Interviewer: The target is a DUF86 domain-containing protein from Myxococcota, possibly one domain of it: MGFKEDHPEFQQLVRELMLLRQHNLGFKDGDPQDGLLFFAEAALVCLSLERFVRAVLGADAGEKDTLYNLLQKGVSKGLIRLPWEDQEEGIKKVSAVRNTLLHGNYEQAARDAGCASPAEYFQKQFAGEVESMFKITDHLVKQIDPETGRPRPQEGTRS

The starting design is a 65-residue minibinder: GKKKEKKEKRRRNFIKAYQLLQTHDVASEERVKKAKGEEERRRVLEQIAIESPELMKEIDALLAQ

Modelled complex:
């Protein structure tokens, strides 16, 4: 019984993500005001990804599972497949992006990206990392048949 | 049981709601990126805003079941 997503607060989260995403489509890259709104979007996209994977796992999702644990469970049970050949590499990569976006060691993130400062990182890289997380979510969402809640008939493990 | 079936239906409805949201967001992004010039971009953004209330209703209905 690991899925608890029928609360009104969660419905509001989905609505806010939709509205914020639409708002951000109206901005151009590199505007400092866009950076703040992309940070809010990053938080919502990461939460949305986690909650989607929890929904796919259903009862197999532990209440204390991190995104790493959830992805590992989903892959090992054949319920999801990341867009990397090496699934463990993919799990580590997605988890690392989520940690950067949410836990905010932006000085280190800027250095790792070859940026001179966190401000440059926000202007040039952050929106792209948020977009990559969105694309990963899209990739996972497309794999699941909404009528069964299971992978489309290619690679599925019965739960 | 009946409780287990209800939770499974809610789980599937949740997945469907996320798919509707994700599909619309991906399509909307592509429409904005394809727009040629500021005027067409503005019209596309306005059209996306017009679509949102109906999509929101569908998502809310799925999540409330």
């Amino acid at each position: 019984m690991g899925f608890k997503e029928d609360h009104p607060e969660f419905q509001q989260l989905v609505r806010e993500l939709m509205l914020l995403r639409q708002h951000n489509l109206g901005f151009k890259d590199g505007d400092p005001q866009d950076g703040l709104l992309f940070f809010a979007e990053a938080a919502l996209v990461c939460l949305s990804l986690e909650r989607f994977v929890r929904a796919v796992l259903g009862a197999d999702a532990g209440e204390k599972d991190t995104l790493y644990n959830l992805l590992q469970k989903g892959v090992s049970k054949g319920l999801i497949r990341l867009p990397w050949e090496d699934q463990e590499e993919g799990i580590k990569k997605v988890s690392a992006v989520r940690n950067t976006l949410l836990h905010g060691n932006y000085e280190q993130a800027a250095r790792d990206a070859g940026c001179a400062s966190p401000a440059e990182y926000f202007q040039k890289q952050f929106a792209g990392e948020v977009e990559s997380m969105f694309k990963i979510t899209d990739h996972l969402v497309k794999q699941i048949d909404p009528e069964t809640g299971r992978p489309r008939p290619q690679e599925g493990t019965r739960s | 049981g009946k409780k287990k079936e209800k939770k499974e239906k809610r789980r599937r409805n949740f997945i469907k709601a996320y798919q509707l949201l994700q599909t619309h967001d991906v399509a909307s992004e592509e429409r904005v990126k394809k727009a040629k010039g500021e005027e067409e971009r503005r019209r596309v953004l306005e059209q996306i805003a017009i679509e949102s209330p109906e999509l929101m209703k569908e998502i809310d209905a799925l999540l409330a079941q």

How does it sit?

Designer: Two binder helices lie against the target. The first brings F14, I15 and Y18 to the surface around target F52 and A55, while binder R11 hydrogen-bonds to the target backbone. The second runs along target Q11 to G26. All structures and outcomes here are computed, not measured, with each substitution judged by a score for the predicted interface.

Interviewer: What do M56R and L63S do in the second helix?

Designer: The variant is far inferior by the score, so the start remains the incumbent. Binder M56 rests against target R15 and M18, and L63 against target Q11. Afterwards, no reliable pose emerges. Charge repulsion with R15 or lost nonpolar surface could be responsible.

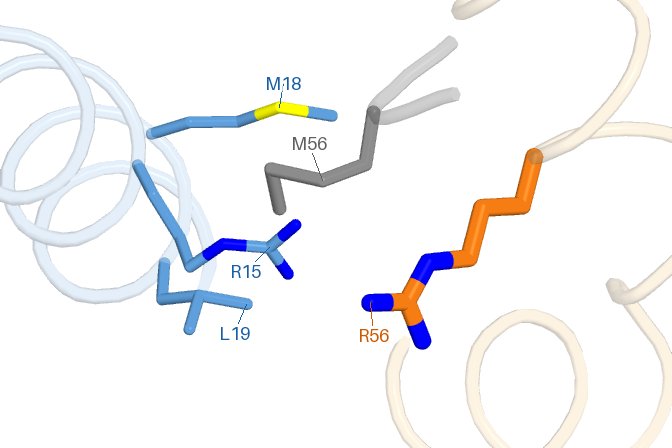
M56R laid onto the earlier pose near target R15 and M18, with the old side chain gray, the new orange and target residues blue. Only one of the repeated predictions is pictured each time, with dashes for its possible hydrogen bonds; the description keeps to bonds found in a majority of the models.

Interviewer: And D25Q, in the first helix?

Designer: It is superior by the score and becomes the incumbent. The aspartate touches target F134, while glutamine also reaches target R21. A longer, neutral side chain may suit this partly aromatic surface.

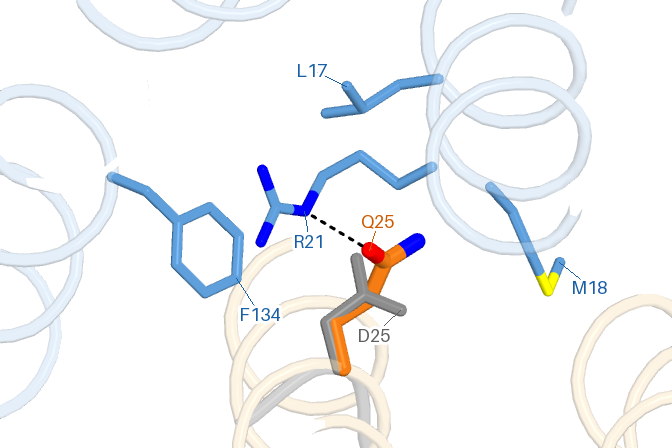
D25Q with target R21 and F134.

Interviewer: What about E29Y, a turn further along?

Designer: The score is about level, and the incumbent stays. Tyrosine gives up a salt bridge to target R21 but removes a like charge near target E131, and it touches target L25, E131 and K135. These effects may cancel.

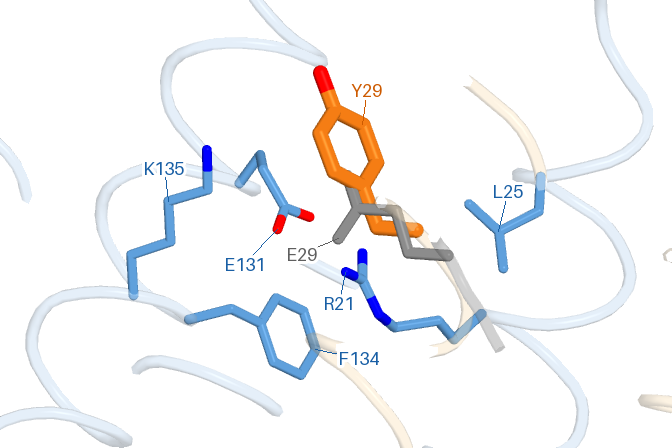
E29Y among target R21, L25, E131 and K135.

Interviewer: Suppose Y18V, Q19M and S52D come together?

Designer: That variant is far inferior, with no dependable placement. Binder Y18 ordinarily contacts target F10, S48, F52, T137 and V141, a space valine is probably too small to fill. But the hydrogen bonds of binder Q19 and S52 are also at stake, so the blame is uncertain.

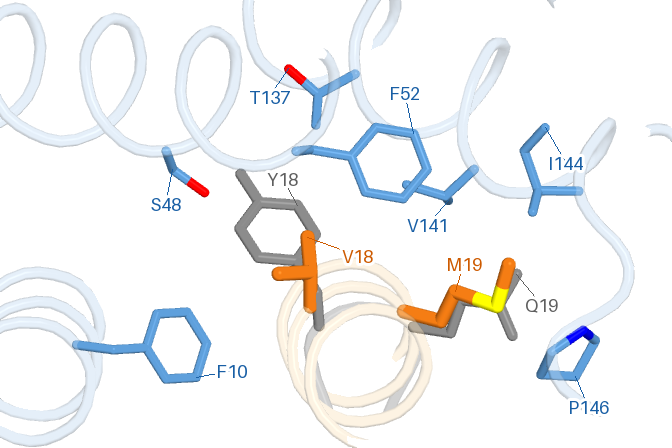
Y18V and Q19M near target F10, F52, V141 and P146.

Interviewer: How does I48M fare?

Designer: It scores much like the incumbent and is not kept. Either side chain meets target Q22 from the second helix, so methionine seems to offer little extra.

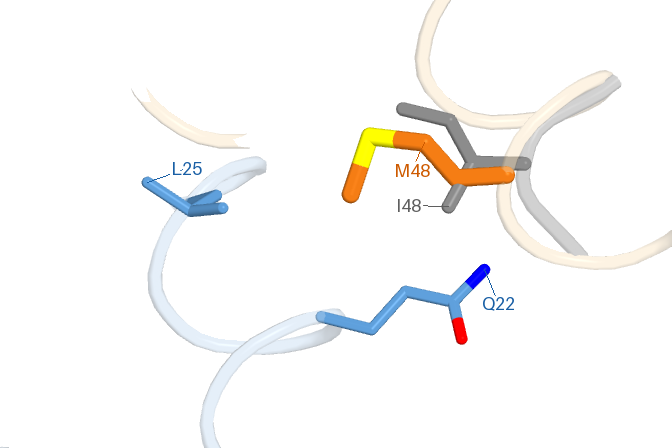
I48M beside target Q22 and L25.

Interviewer: And L21F?

Designer: This one is superior by the score and is carried forward. Leucine in the first helix touches target V14 and M18, and phenylalanine adds target L17. The larger ring plausibly covers this hydrophobic patch more fully.

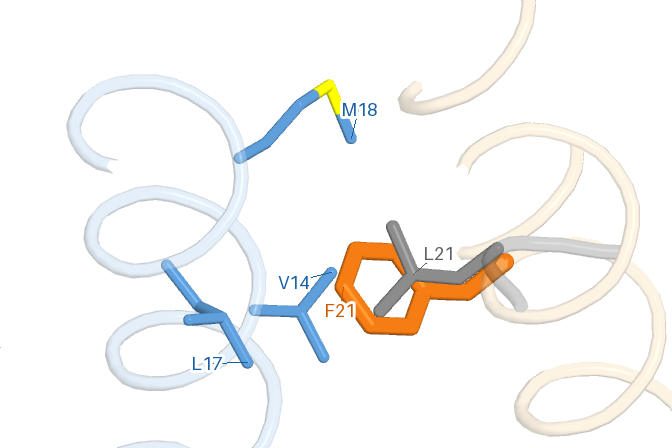
L21F against target V14, L17 and M18.

Interviewer: What happens with R10H, I15K and Q22W?

Designer: The score falls far below the incumbent's. Histidine leaves target E5 and only grazes target D6. Lysine brings a charge to target F52, A55 and V56 while losing isoleucine's contacts with target I144 and G149. Tryptophan adds contact with target V45. I suspect the charge on a nonpolar patch, but no substitution is isolated.

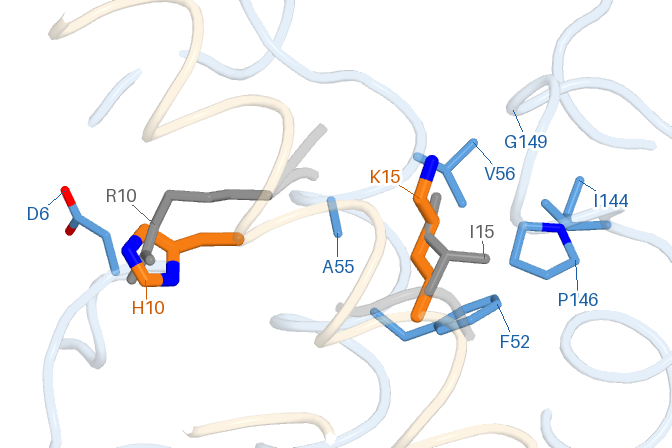
I15K and R10H with target D6, F52, A55 and V56.

Interviewer: What of R11E with K33F?

Designer: Together they are far inferior. Binder R11 hydrogen-bonds to the backbone of target A55, T148 and G149. Glutamate cannot donate those bonds, and it sits near the like-charged target E5, though it pairs with target R51. F33 also forfeits lysine's salt bridge to target E131. Either loss could matter.

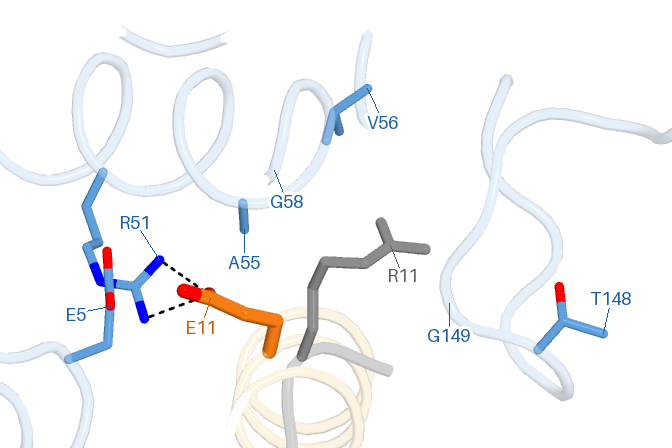
R11E near target E5, R51, A55, T148 and G149.

Interviewer: And L45F with D60Y, in the second helix?

Designer: The pair is inferior by the score. Phenylalanine meets the same target L25 and G26 as leucine. Tyrosine still touches target Q11 but loses aspartate's hydrogen bond to it and the salt bridge to target R15. The added bulk may not repay those polar losses.

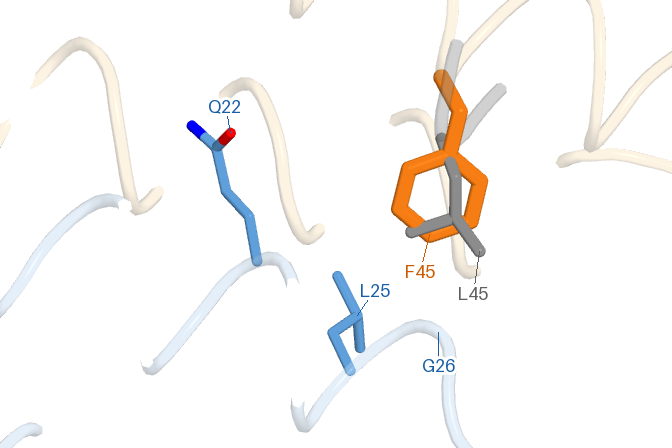
L45F beside target L25 and G26.

Interviewer: What does Q19M do alone?

Designer: It leaves the score essentially unchanged and is not adopted. Methionine keeps glutamine's contacts with target V141 and P146 and adds target I144, while binder I15 loses contact with that residue, perhaps an even exchange.

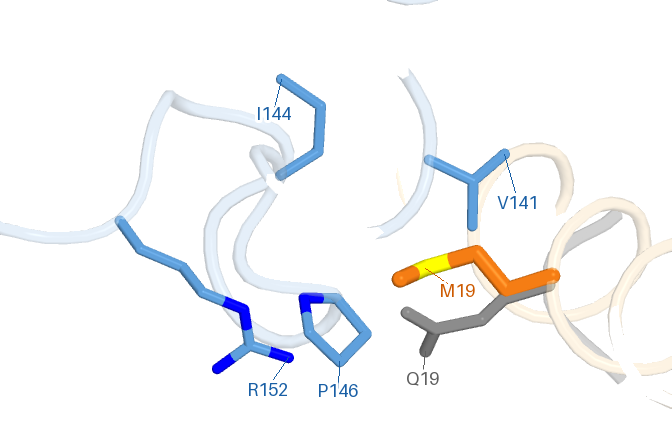
Q19M with target V141, I144 and P146.

Interviewer: And S52D alone?

Designer: Another tie, so the incumbent holds. Serine's hydrogen bond to target Q22 gives way to contact with target M18. Since Q19M and S52D are each tolerated, Y18V becomes the likeliest cause of their joint failure.

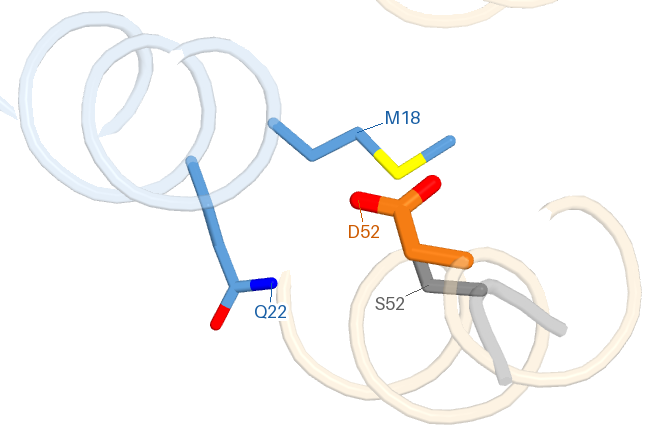
S52D near target M18 and Q22.

Interviewer: How does E29Y behave with binder F21 present?

Designer: It again scores about the same and is left out. The ring touches target L25 and E131, but the salt bridge to target R21 goes, as does the one from binder K33 to target E131.

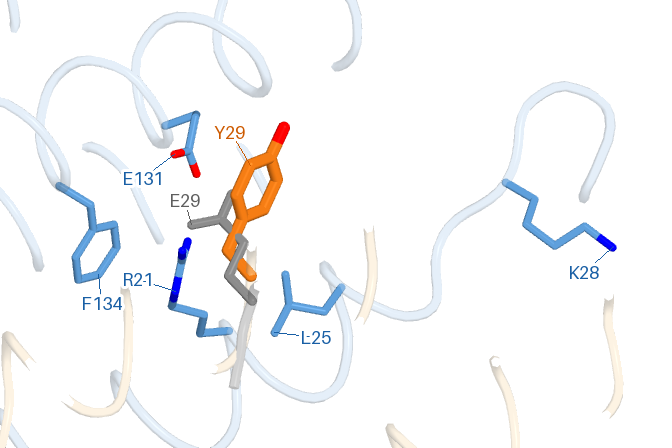
E29Y near target R21, L25 and E131.

Interviewer: What about L63I, near the binder's end?

Designer: The score hardly moves, and leucine stays. Isoleucine keeps contact with target H7 and F10, loses target Q11 and gains a backbone hydrogen bond to H7. Either shape seems acceptable.

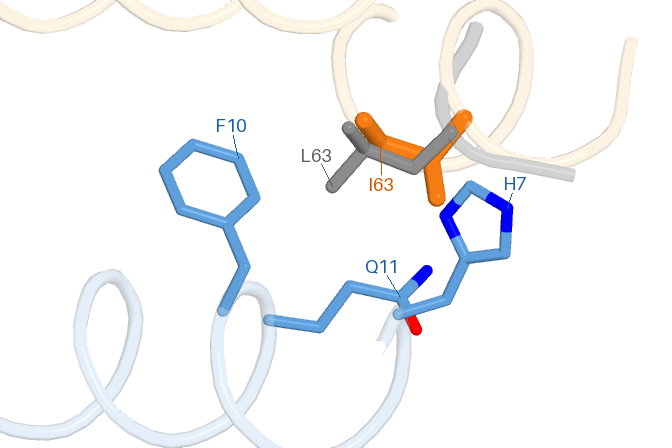
L63I with target H7, F10 and Q11.

Interviewer: And F14W?

Designer: By the score, it is inferior. Tryptophan keeps target F3, H7 and F10 but trades target R51 and A55 for E5 and D6. Binder Y18 also loses its hydrogen bonds to the backbone of target S48 and L49, suggesting the bigger ring disturbs the helix's seating.

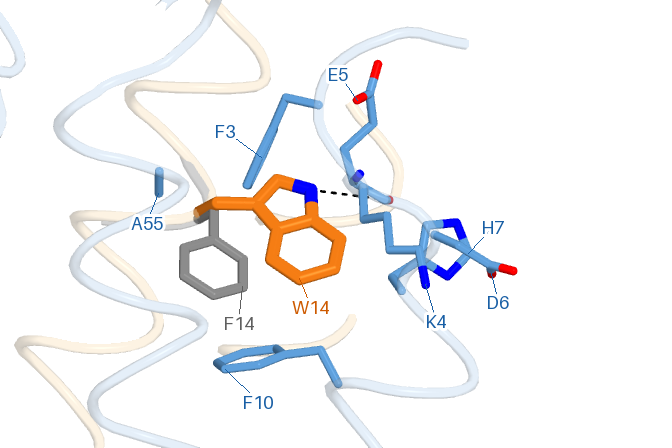
F14W among target F3, E5, D6, F10 and A55.

Interviewer: What if E29Y, E38S and S52D are combined?

Designer: The variant is superior, and all three enter the incumbent. Binder Y29 now lies against target R21, L25, V130 and F134 and hydrogen-bonds to target E41. Binder D52 forms a salt bridge with R21, possibly replacing the one E29 gives up. Position 38 has no lasting target contact before or after. E29Y and S52D each tie alone, so cooperation is plausible, although E38S may contribute.

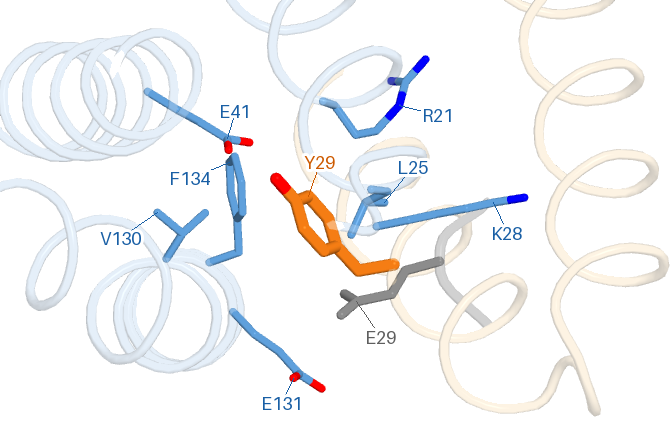
E29Y with target R21, L25, E41, V130 and F134.

Interviewer: And Q19M with H24F?

Designer: This pair is superior by the score and gives a new incumbent. Methionine exchanges glutamine's hydrogen bonds to the target backbone for nonpolar contact across target V141, I144 and P146. Position 24 only brushes target M18 and R21 either way. The contacts do not clearly explain the gain.

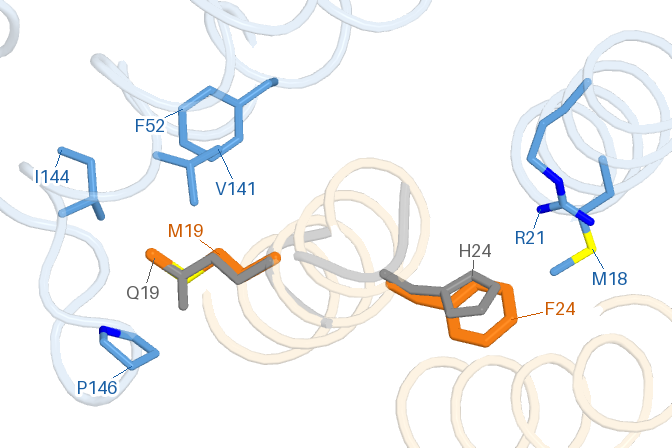
Q19M and H24F with target M18, R21, V141, I144 and P146.

Interviewer: What does I15P do?

Designer: It is far inferior, and the prediction settles on no trustworthy pose. Isoleucine nestles against target A55, V56 and G149. Proline is smaller and lacks the backbone hydrogen a helix needs, so it probably distorts this stretch.

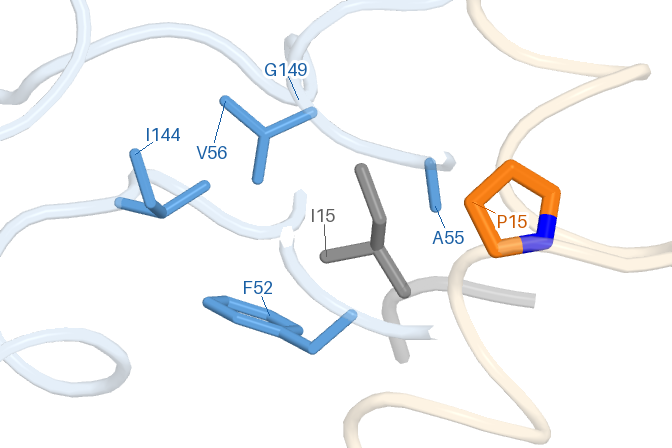
I15P laid onto the earlier pose near target A55, V56 and G149.

Interviewer: And Y18L, Y29F and D52S?

Designer: They score far below the incumbent, which stands. L18 touches only target R51 and F52, without tyrosine's hydrogen bonds. F29 loses the bond to target E41 and shifts to target E131. S52 regains its bond to target Q22 but surrenders the salt bridge to target R21. Any of these losses may contribute.

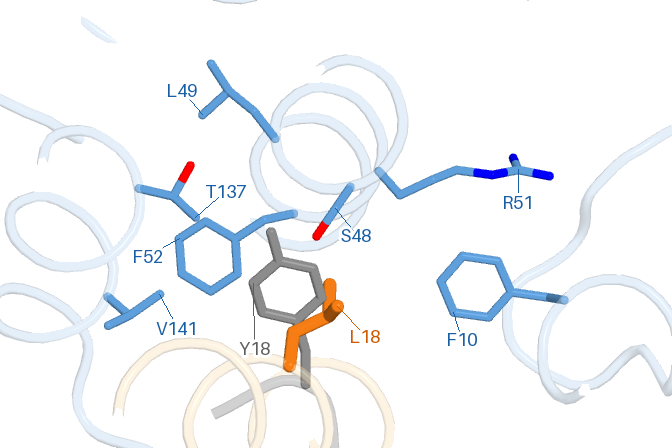
Y18L among target F10, S48, R51 and F52.

Interviewer: Which design comes out best overall?

Designer: The one carrying Q19M, L21F, H24F, D25Q, E29Y, E38S and S52D. It is far superior to the start by the score, and its interface is predicted with confidence: GKKKEKKEKRRRNFIKAYMLFQTFQVASYERVKKAKGSEERRRVLEQIAIEDPELMKEIDALLAQ

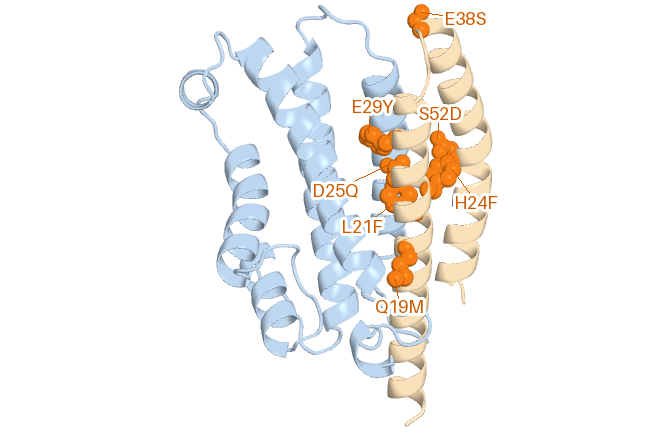
The whole final complex, with the target pale blue, the binder pale orange and side chains that differ from the start as orange spheres.

Interviewer: So what does this target want from a binder?

Designer: The predictions favor an intact first helix with phenylalanine at 14, a nonpolar side chain at 15 against target A55 and V56, and a large aromatic at 21 over target V14, L17 and M18. They prefer glutamine to aspartate at 25. With less certainty, since the evidence comes from combined substitutions, they favor arginine at 11 for backbone hydrogen bonds, tyrosine at 18 beside target S48 and F52, and Y29 together with D52 around target R21. In the second helix, they support keeping M56 and D60, while 48 and 63 tolerate conservative swaps.

They disfavor proline at 15 and tryptophan at 14. Shrinking binder Y18, putting positive charge at 15 or 56, and reversing the charge at 11 also look risky, as each appears only in far inferior variants.